# Shaping a nanobody against a DUF2218 protein

The target is a DUF2218 domain-containing protein from Hyphomicrobiales, possibly one domain of a longer chain. The site lies on its β-strands and neighbouring loops.

Target sequence: MAIQSRTLIQTDHASKYLQQLAKHWSHKLADLTFDETTAHIPFRQGVILDMFANKDALEVQFITTDEDDALKMEGVFDRHLERFAFRETLHIDWHRKTLA

Starting nanobody: QVQLQESGGGLVQAGGSLRLSCAASAADFELYLVGWYRQAPGKERAAAAAALFLEFGGAADSVKGRFTISRDNAKNTVYLQMNSLKPEDTAVYYCAARFILGGPEFYWGQGTQVTVSS

Predicted starting complex, target first:
């Protein structure tokens, strides 16, 4: 069973935040990949973050193993993004779906 | 390993609509993240320039509000509804899919041509 958490975050700085987040986690994660528009961040087995930056939004998908882990990892993402996005207030509204 | 086939492209007048379909041959289609990508004539296919239309609605500002992605897992199909088409929407449109528990690579379809005449 996997939980899909998704959010679309409106910002003109999506690529900057994507790269800051990926670079931050690259210090501890060997299999992480990213460029200016995409990031694939496997935290551990069954826990994977993907980000996609376009001009006016950051698209985010988290895959986790259960709803408690989903809530935890959504919080981890929120806290890290808010630290980089200190010059603006971002609206982060997560939507969860259980995958078969 | 998923095989993708786009359909629904063609010639349309500016202001018109088209609906593209992406049929997938996968037993576990609901475990694939699917999006749409386009490549305009004479332009290189570059990841940074790609208009990746993910199923939850991310779109470049030039198409925001005009294009809608949707998904029917029972039919193993993803759709791109394109409204208010403009000549600058002329491109080859590709669907792309990635297994959500796998690596970063997308599987790509063959593409379908959309041509918008003024």

All structures and binding effects here are computed, and none has been measured. Residues are numbered sequentially along each chain, without an antibody numbering scheme. Each round edits the working design, the best nanobody so far, and is compared with it. Edited residues belong to the binder, and target residues are identified as such.

## Round 1

Q: F56 in CDR2 rests against target R6 and E59, while G103 in CDR3 grazes target H40. What do F56→W and G103→A do?

A: Predicted binding is greatly reduced, and both edits are dropped. No reliable binding mode emerges. The larger ring may not fit, or the loop may need glycine's flexibility.

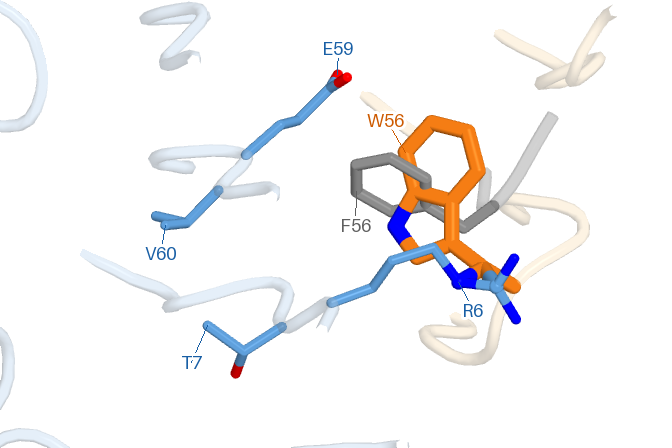
F56→W near target R6 and E59, with the old side chain gray, the new one orange and target residues blue. Each close-up shows one of several predicted models, with close polar atoms joined by dashes; the description keeps to bonds found in a majority of the models.

## Round 2

Q: E55 in CDR2 forms a salt bridge with target R6, and P104 in CDR3 lies against target H40. How do E55→F and P104→Q fare?

A: The modelled interface improves greatly, and both edits enter the working design. The binder shifts. F55 packs against target F52 and makes a backbone hydrogen bond to target E59, while Q104 hydrogen-bonds to target T33 and still touches H40. Binder A51 and L54 gain contact with target N54, though binder L33 leaves target F52. Aromatic packing and a new polar contact plausibly outweigh the salt bridge, but the credit cannot be divided.

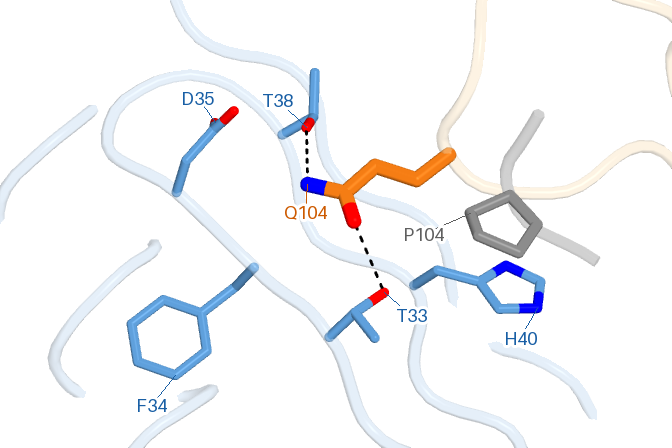
P104→Q with target T33, T38 and H40.

## Round 3

Q: In CDR2, the backbone of A51 bonds to target N54, and F56 lies across target R6, E59 and Q61. What follows from A51→Y and F56→N?

A: The pair is expected to hurt badly and is discarded. The binder finds no dependable placement. Tyrosine may crowd the target loop, and asparagine offers much less packing surface than phenylalanine.

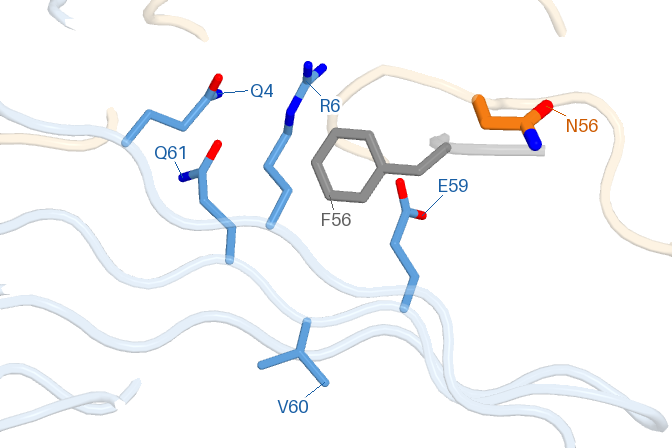
F56→N with target R6, E59 and Q61.

## Round 4

Q: G57 in CDR2 makes a backbone hydrogen bond to target E59, and F106 in CDR3 contacts target T38 and F52. What about G57→D with F106→M?

A: They are predicted to destabilize the complex severely, so neither stays. The binder moves, neither new residue holds a steady contact, and binder A51 and L54 lose target N54. An aspartate beside the acidic target E59 may be repelled.

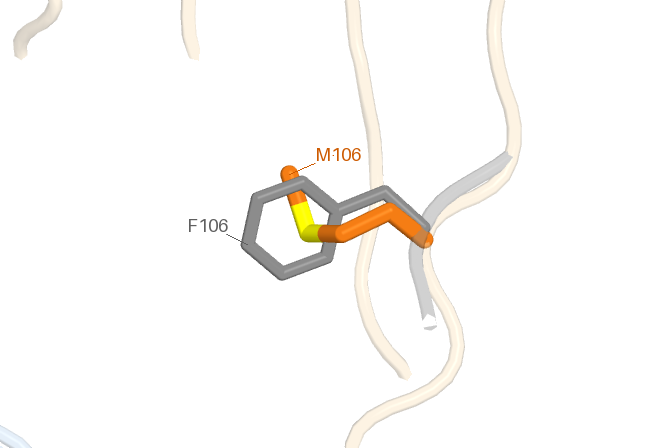
F106→M, with the old binder laid onto the new pose and no target residue close enough to draw.

## Round 5

Q: F55 leans on target F52 and bonds to E59, while G102 in CDR3 brushes target H40 and D50. How does the binder take F55→W and G102→D?

A: The modelled interface deteriorates sharply, and the working design stands. In a shifted pose, W55 keeps the backbone bond but packs on target E59 instead of F52, and D102 only skims target I48. Tryptophan may fit this spot poorly, and aspartate may be unwelcome near target D50.

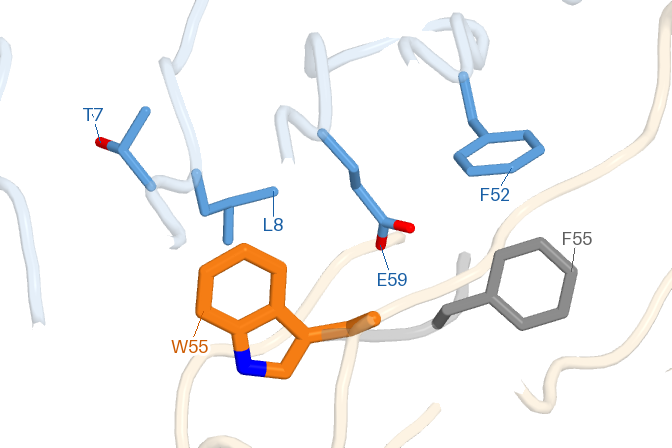
F55→W with target F52 and E59.

## Round 6

Q: L54 in CDR2 nestles among target F52, A53, N54, A57 and E59, and G102 lightly touches target H40 and D50. What happens with L54→Q and G102→Q?

A: Predicted binding falls steeply, and both are rejected. No convincing complex forms. A polar amide probably replaces leucine poorly in this partly nonpolar niche, though the glycine edit may contribute.

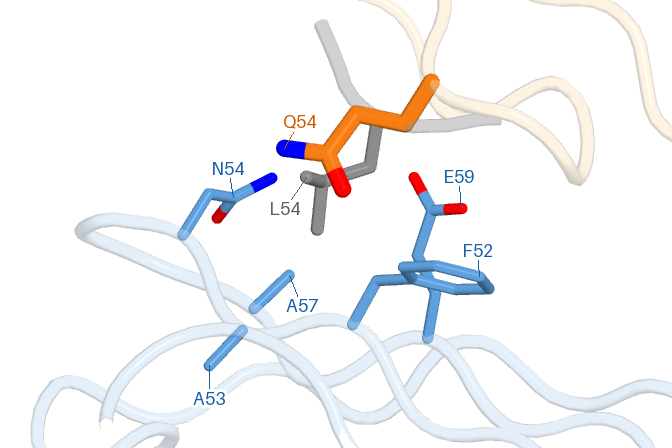
L54→Q with target F52, A53, N54, A57 and E59.

## Round 7

Q: L54 sits in its niche beside target F52, and F56 covers target R6, E59 and Q61. What do L54→I and F56→L bring?

A: They are expected to hurt considerably and are left behind. The binder shifts, and I54 merely grazes target E59. L56 packs on target R6, E59 and V60, but binder A51, G57 and G58 lose backbone bonds to the target. Both replacements are hydrophobic, suggesting that shape matters too.

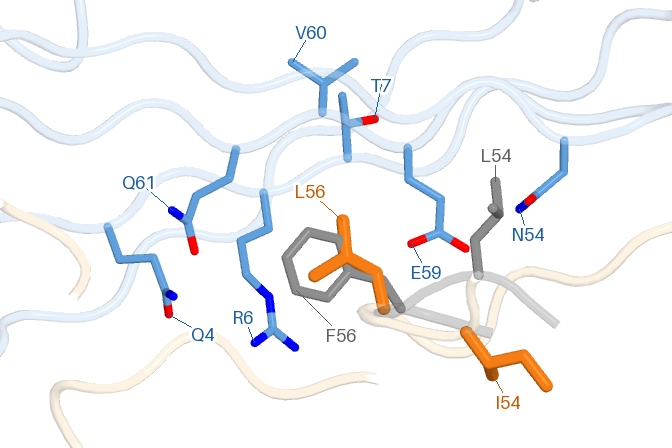
L54→I and F56→L with target R6, N54, E59 and V60.

## Round 8

Q: L33 in CDR1 just reaches target Q61, and F106 rests on target T38 and F52. What is the effect of L33→I and F106→Y?

A: A large loss of predicted binding rules the pair out. There is no trustworthy pose, and the contacts do not explain why such modest edits cost so much.

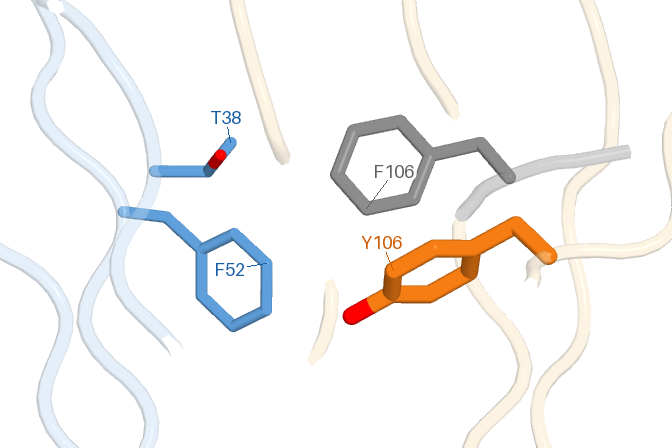
F106→Y with target T38 and F52.

## Round 9

Q: F55 packs against target F52, and F56 against target R6, E59 and Q61. How do F55→V and F56→Y turn out?

A: The complex is predicted to be much less stable, so both phenylalanines remain. The binder has no settled position. Valine may be too short to reach target F52, and tyrosine's hydroxyl may be hard to accommodate.

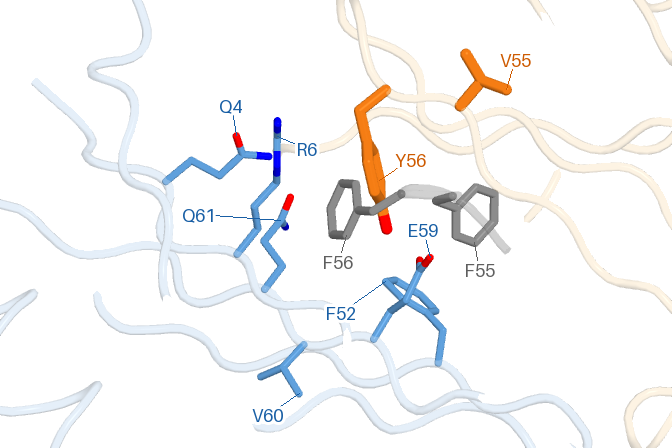
F55→V and F56→Y, laid onto the earlier pose, with target R6, F52, E59 and Q61.

## Round 10

Q: In CDR3, L101 contacts target I63 and L99, and F106 contacts target T38 and F52. What comes of L101→F and F106→L?

A: Predicted binding is improved, and both edits are carried forward. F101 keeps target I63 and L99 and also reaches A2, while L106 has no lasting contact. The ring probably covers this hydrophobic patch more fully, and the packing at 106 appears dispensable, though neither edit is tested alone.

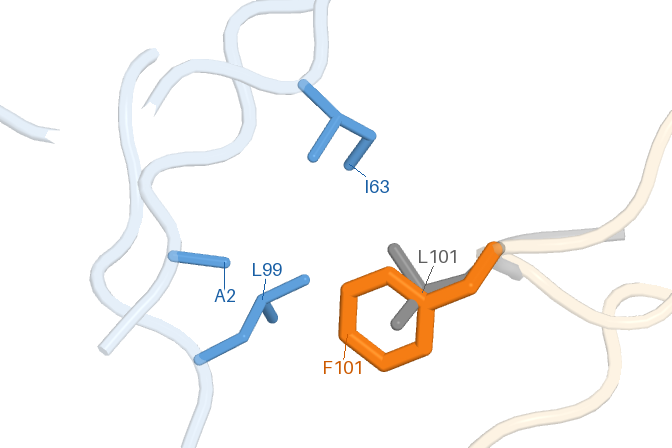
L101→F with target A2, I63 and L99.

## Round 11

Q: L54 fills the niche by target F52 and N54, and the backbone of I100 in CDR3 bonds to target Q61. What do L54→Q and I100→V do?

A: The modelled interface deteriorates badly, and neither is kept. No reliable pose is found. Glutamine at 54 also features in round 6, so lost nonpolar packing there is the likelier cause.

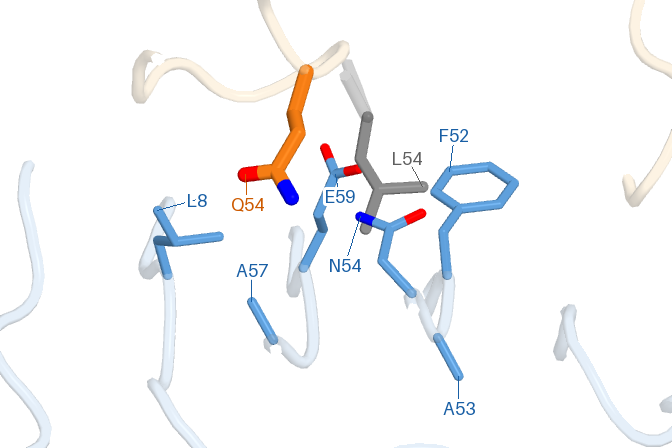
L54→Q with target L8, F52, N54 and E59.

## Round 12

Q: G57 bonds through its backbone to target E59, and F101 covers target A2, I63 and L99. How do G57→Y and F101→W fare?

A: They are expected to hurt greatly and are set aside. In a shifted pose, Y57 contacts target Q4 and R6, and W101 trades target L99 for G46 and T65. Binder L54 loses target A53 and N54. The added bulk may push the binder out of its seat.

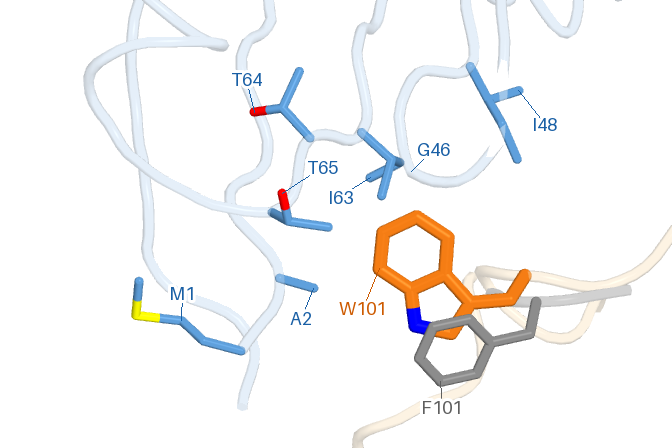
F101→W with target A2, G46, I63 and T65, the old binder laid onto the new pose.

## Round 13

Q: L54 packs between target F52 and E59, while A59 in CDR2 skims target N54 and D56. What about L54→V and A59→G?

A: Predicted binding drops heavily, leaving the working design as it is. No credible docking results. Valine probably underfills leucine's niche, and glycine may loosen the backbone.

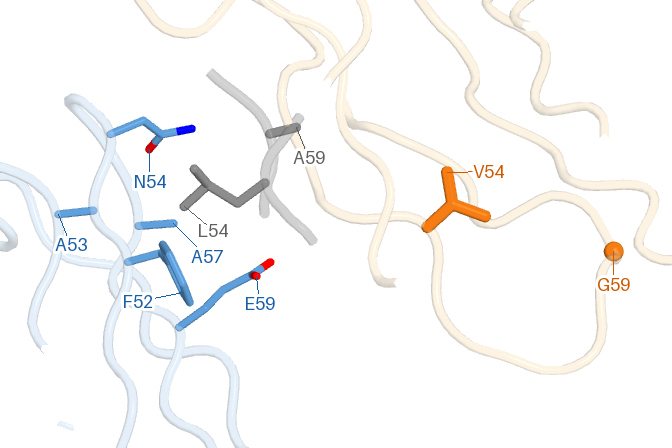
L54→V and A59→G, laid onto the earlier pose, with target F52, N54 and E59.

## Round 14

Q: A59 lies at the edge of target N54 and D56, and R98 in CDR3 touches target F52 and forms a salt bridge with D50. What follows from A59→D and R98→K?

A: The pair is predicted to destabilize the complex strongly and is dropped. K98 preserves arginine's contacts, but D59 makes no steady ones, and the binder shifts, pulling L54 off target F52 and A53. Repulsion between the new aspartate and target D56 is one possible cause.

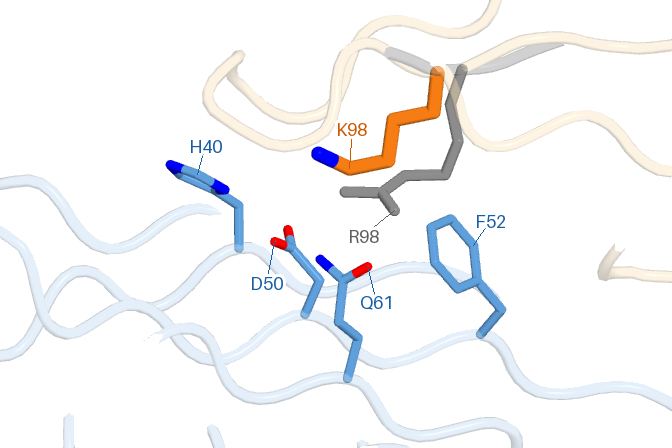
R98→K with target D50, F52 and Q61.

## Round 15

Q: L52 in CDR2 grazes target N54, and F56 rests on target R6, E59 and Q61. What happens with L52→Q and F56→R?

A: The modelled interface is far poorer, and both are discarded. The binder finds no clear placement. Arginine could pair with target E59, but it removes the ring and brings a positive charge beside target R6.

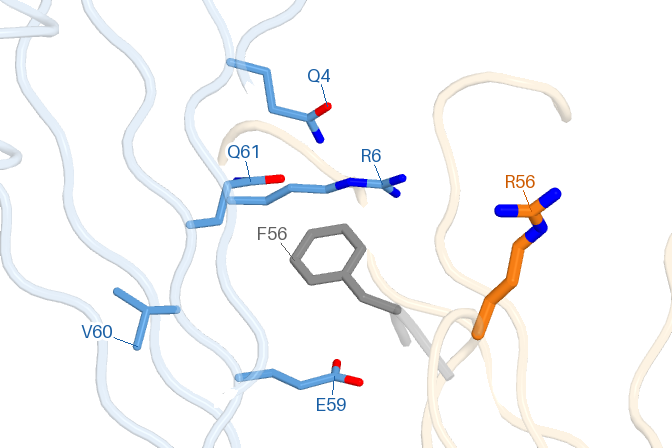
F56→R, laid onto the earlier pose, with target R6, E59 and Q61.

## Round 16

Q: L54 occupies the niche around target A53 and A57, and G102 brushes target H40 and D50. How do L54→I and G102→Y perform?

A: Predicted binding is sharply reduced, so neither is adopted. No dependable complex emerges. Isoleucine branches closer to the backbone than leucine and may fit poorly, while tyrosine may overcrowd the glycine's spot.

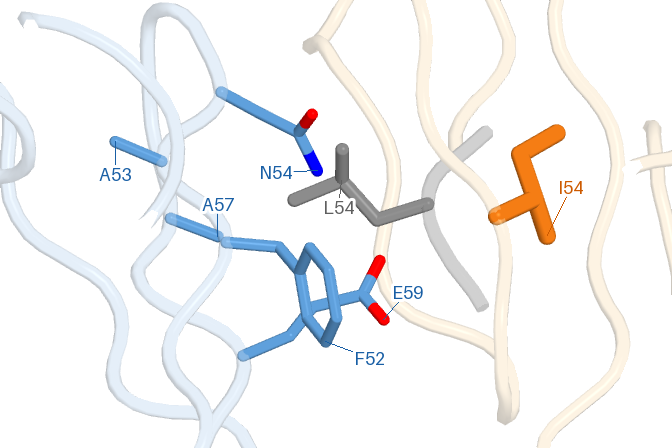
L54→I with target F52, A53, N54 and A57.

## Round 17

Q: I100 makes a backbone bond to target Q61, and E105 in CDR3 has no persistent target contact. What do I100→V and E105→R bring?

A: They are expected to help, and both join the working design. V100 keeps the bond and packs against target L99. Binder R98 gains a hydrogen bond to target Q61, and binder Q104 reaches target A39. CDR3 may be settling more snugly, but R105 holds no steady contact, so its role is unexplained. Valine's presence here further points to L54→Q as the trouble in round 11.

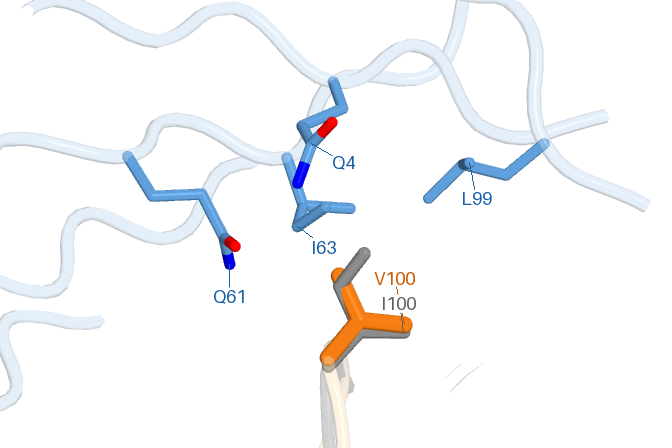
I100→V with target Q61, I63 and L99.

## Round 18

Q: The backbone of A51 bonds to target N54, and A59 lightly touches target N54, D56 and A57. What is the effect of A51→I and A59→L?

A: The complex is predicted to lose much of its stability, and both alanines stay. Neither new residue engages steadily, and the shifted binder loses framework contacts from A48 and A49 to target N54 and K55. Larger side chains may prevent a close approach to this loop.

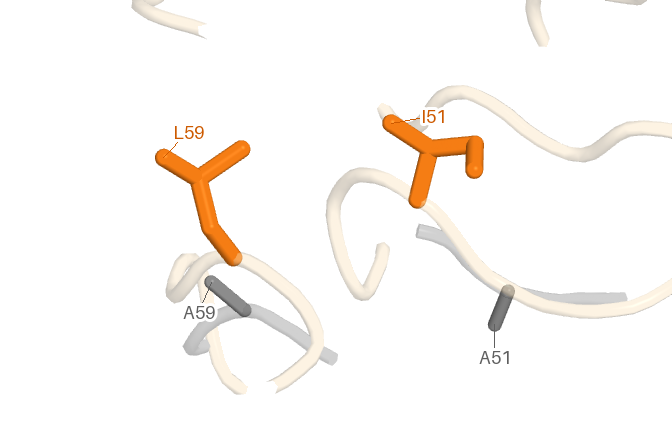
A51→I and A59→L, with the old binder laid onto the new pose and no target residue close enough to draw.

## Round 19

Q: L33 skims target Q4 and Q61, and F56 spans target R6, E59 and Q61. How do L33→V and F56→Y fare?

A: Predicted binding is much weaker, and both are rejected. No reliable pose remains. The result echoes round 9 for tyrosine at 56 and round 8 for a β-branched residue at 33, so either could be responsible.

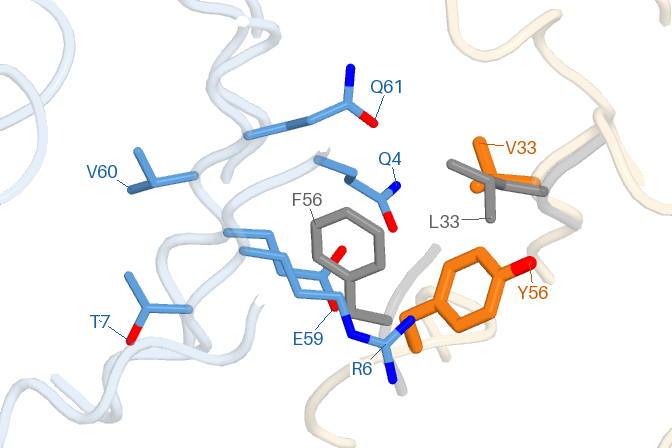
L33→V and F56→Y, laid onto the earlier pose, with target Q4, R6, E59 and Q61.

## What the target wants

The best design comes from round 17 and carries E55→F, I100→V, L101→F, P104→Q, E105→R and F106→L. Its predicted binding is far better than the start's, and its interface is modelled with confidence.

Final nanobody: QVQLQESGGGLVQAGGSLRLSCAASAADFELYLVGWYRQAPGKERAAAAAALFLFFGGAADSVKGRFTISRDNAKNTVYLQMNSLKPEDTAVYYCAARFVFGGQRLYWGQGTQVTVSS

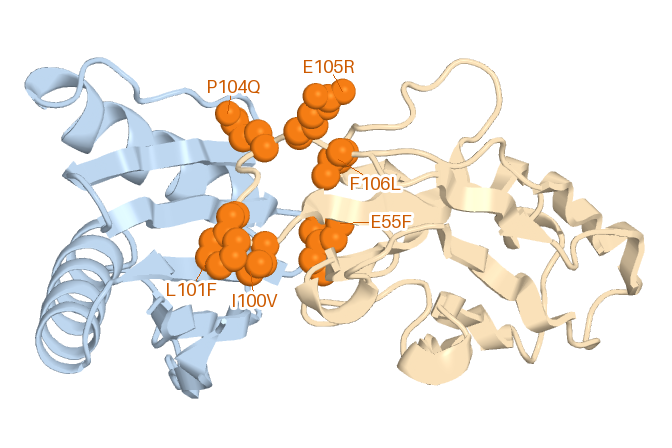
The final complex, with the target pale blue, the binder pale orange and side chains that differ from the start as orange spheres.

Because edits always come in pairs, preferences at single positions are inferences. In CDR2, the predictions favor leucine at 54 in the niche beside target F52, phenylalanine at 55 against that same ring, and phenylalanine at 56 across target R6, E59 and Q61. Backbone hydrogen bonds from binder residues 55 to 58 hold target E59, and small residues at 51, 57 and 59 seem to permit the close approach.

In CDR3, they favor a positive charge at 98 facing target D50, valine at 100 and phenylalanine at 101 on the hydrophobic patch around target L99, and glutamine at 104 to hydrogen-bond with target T33 and T38. Positions 105 and 106 need no steady contact.

The predictions argue against polar or β-branched residues at 54, any of the tested replacements for F56, and tryptophan at 55 or 101. They also disfavor added bulk at 51, 57, 59 or 102, and new acidic side chains near target D50, D56 or E59.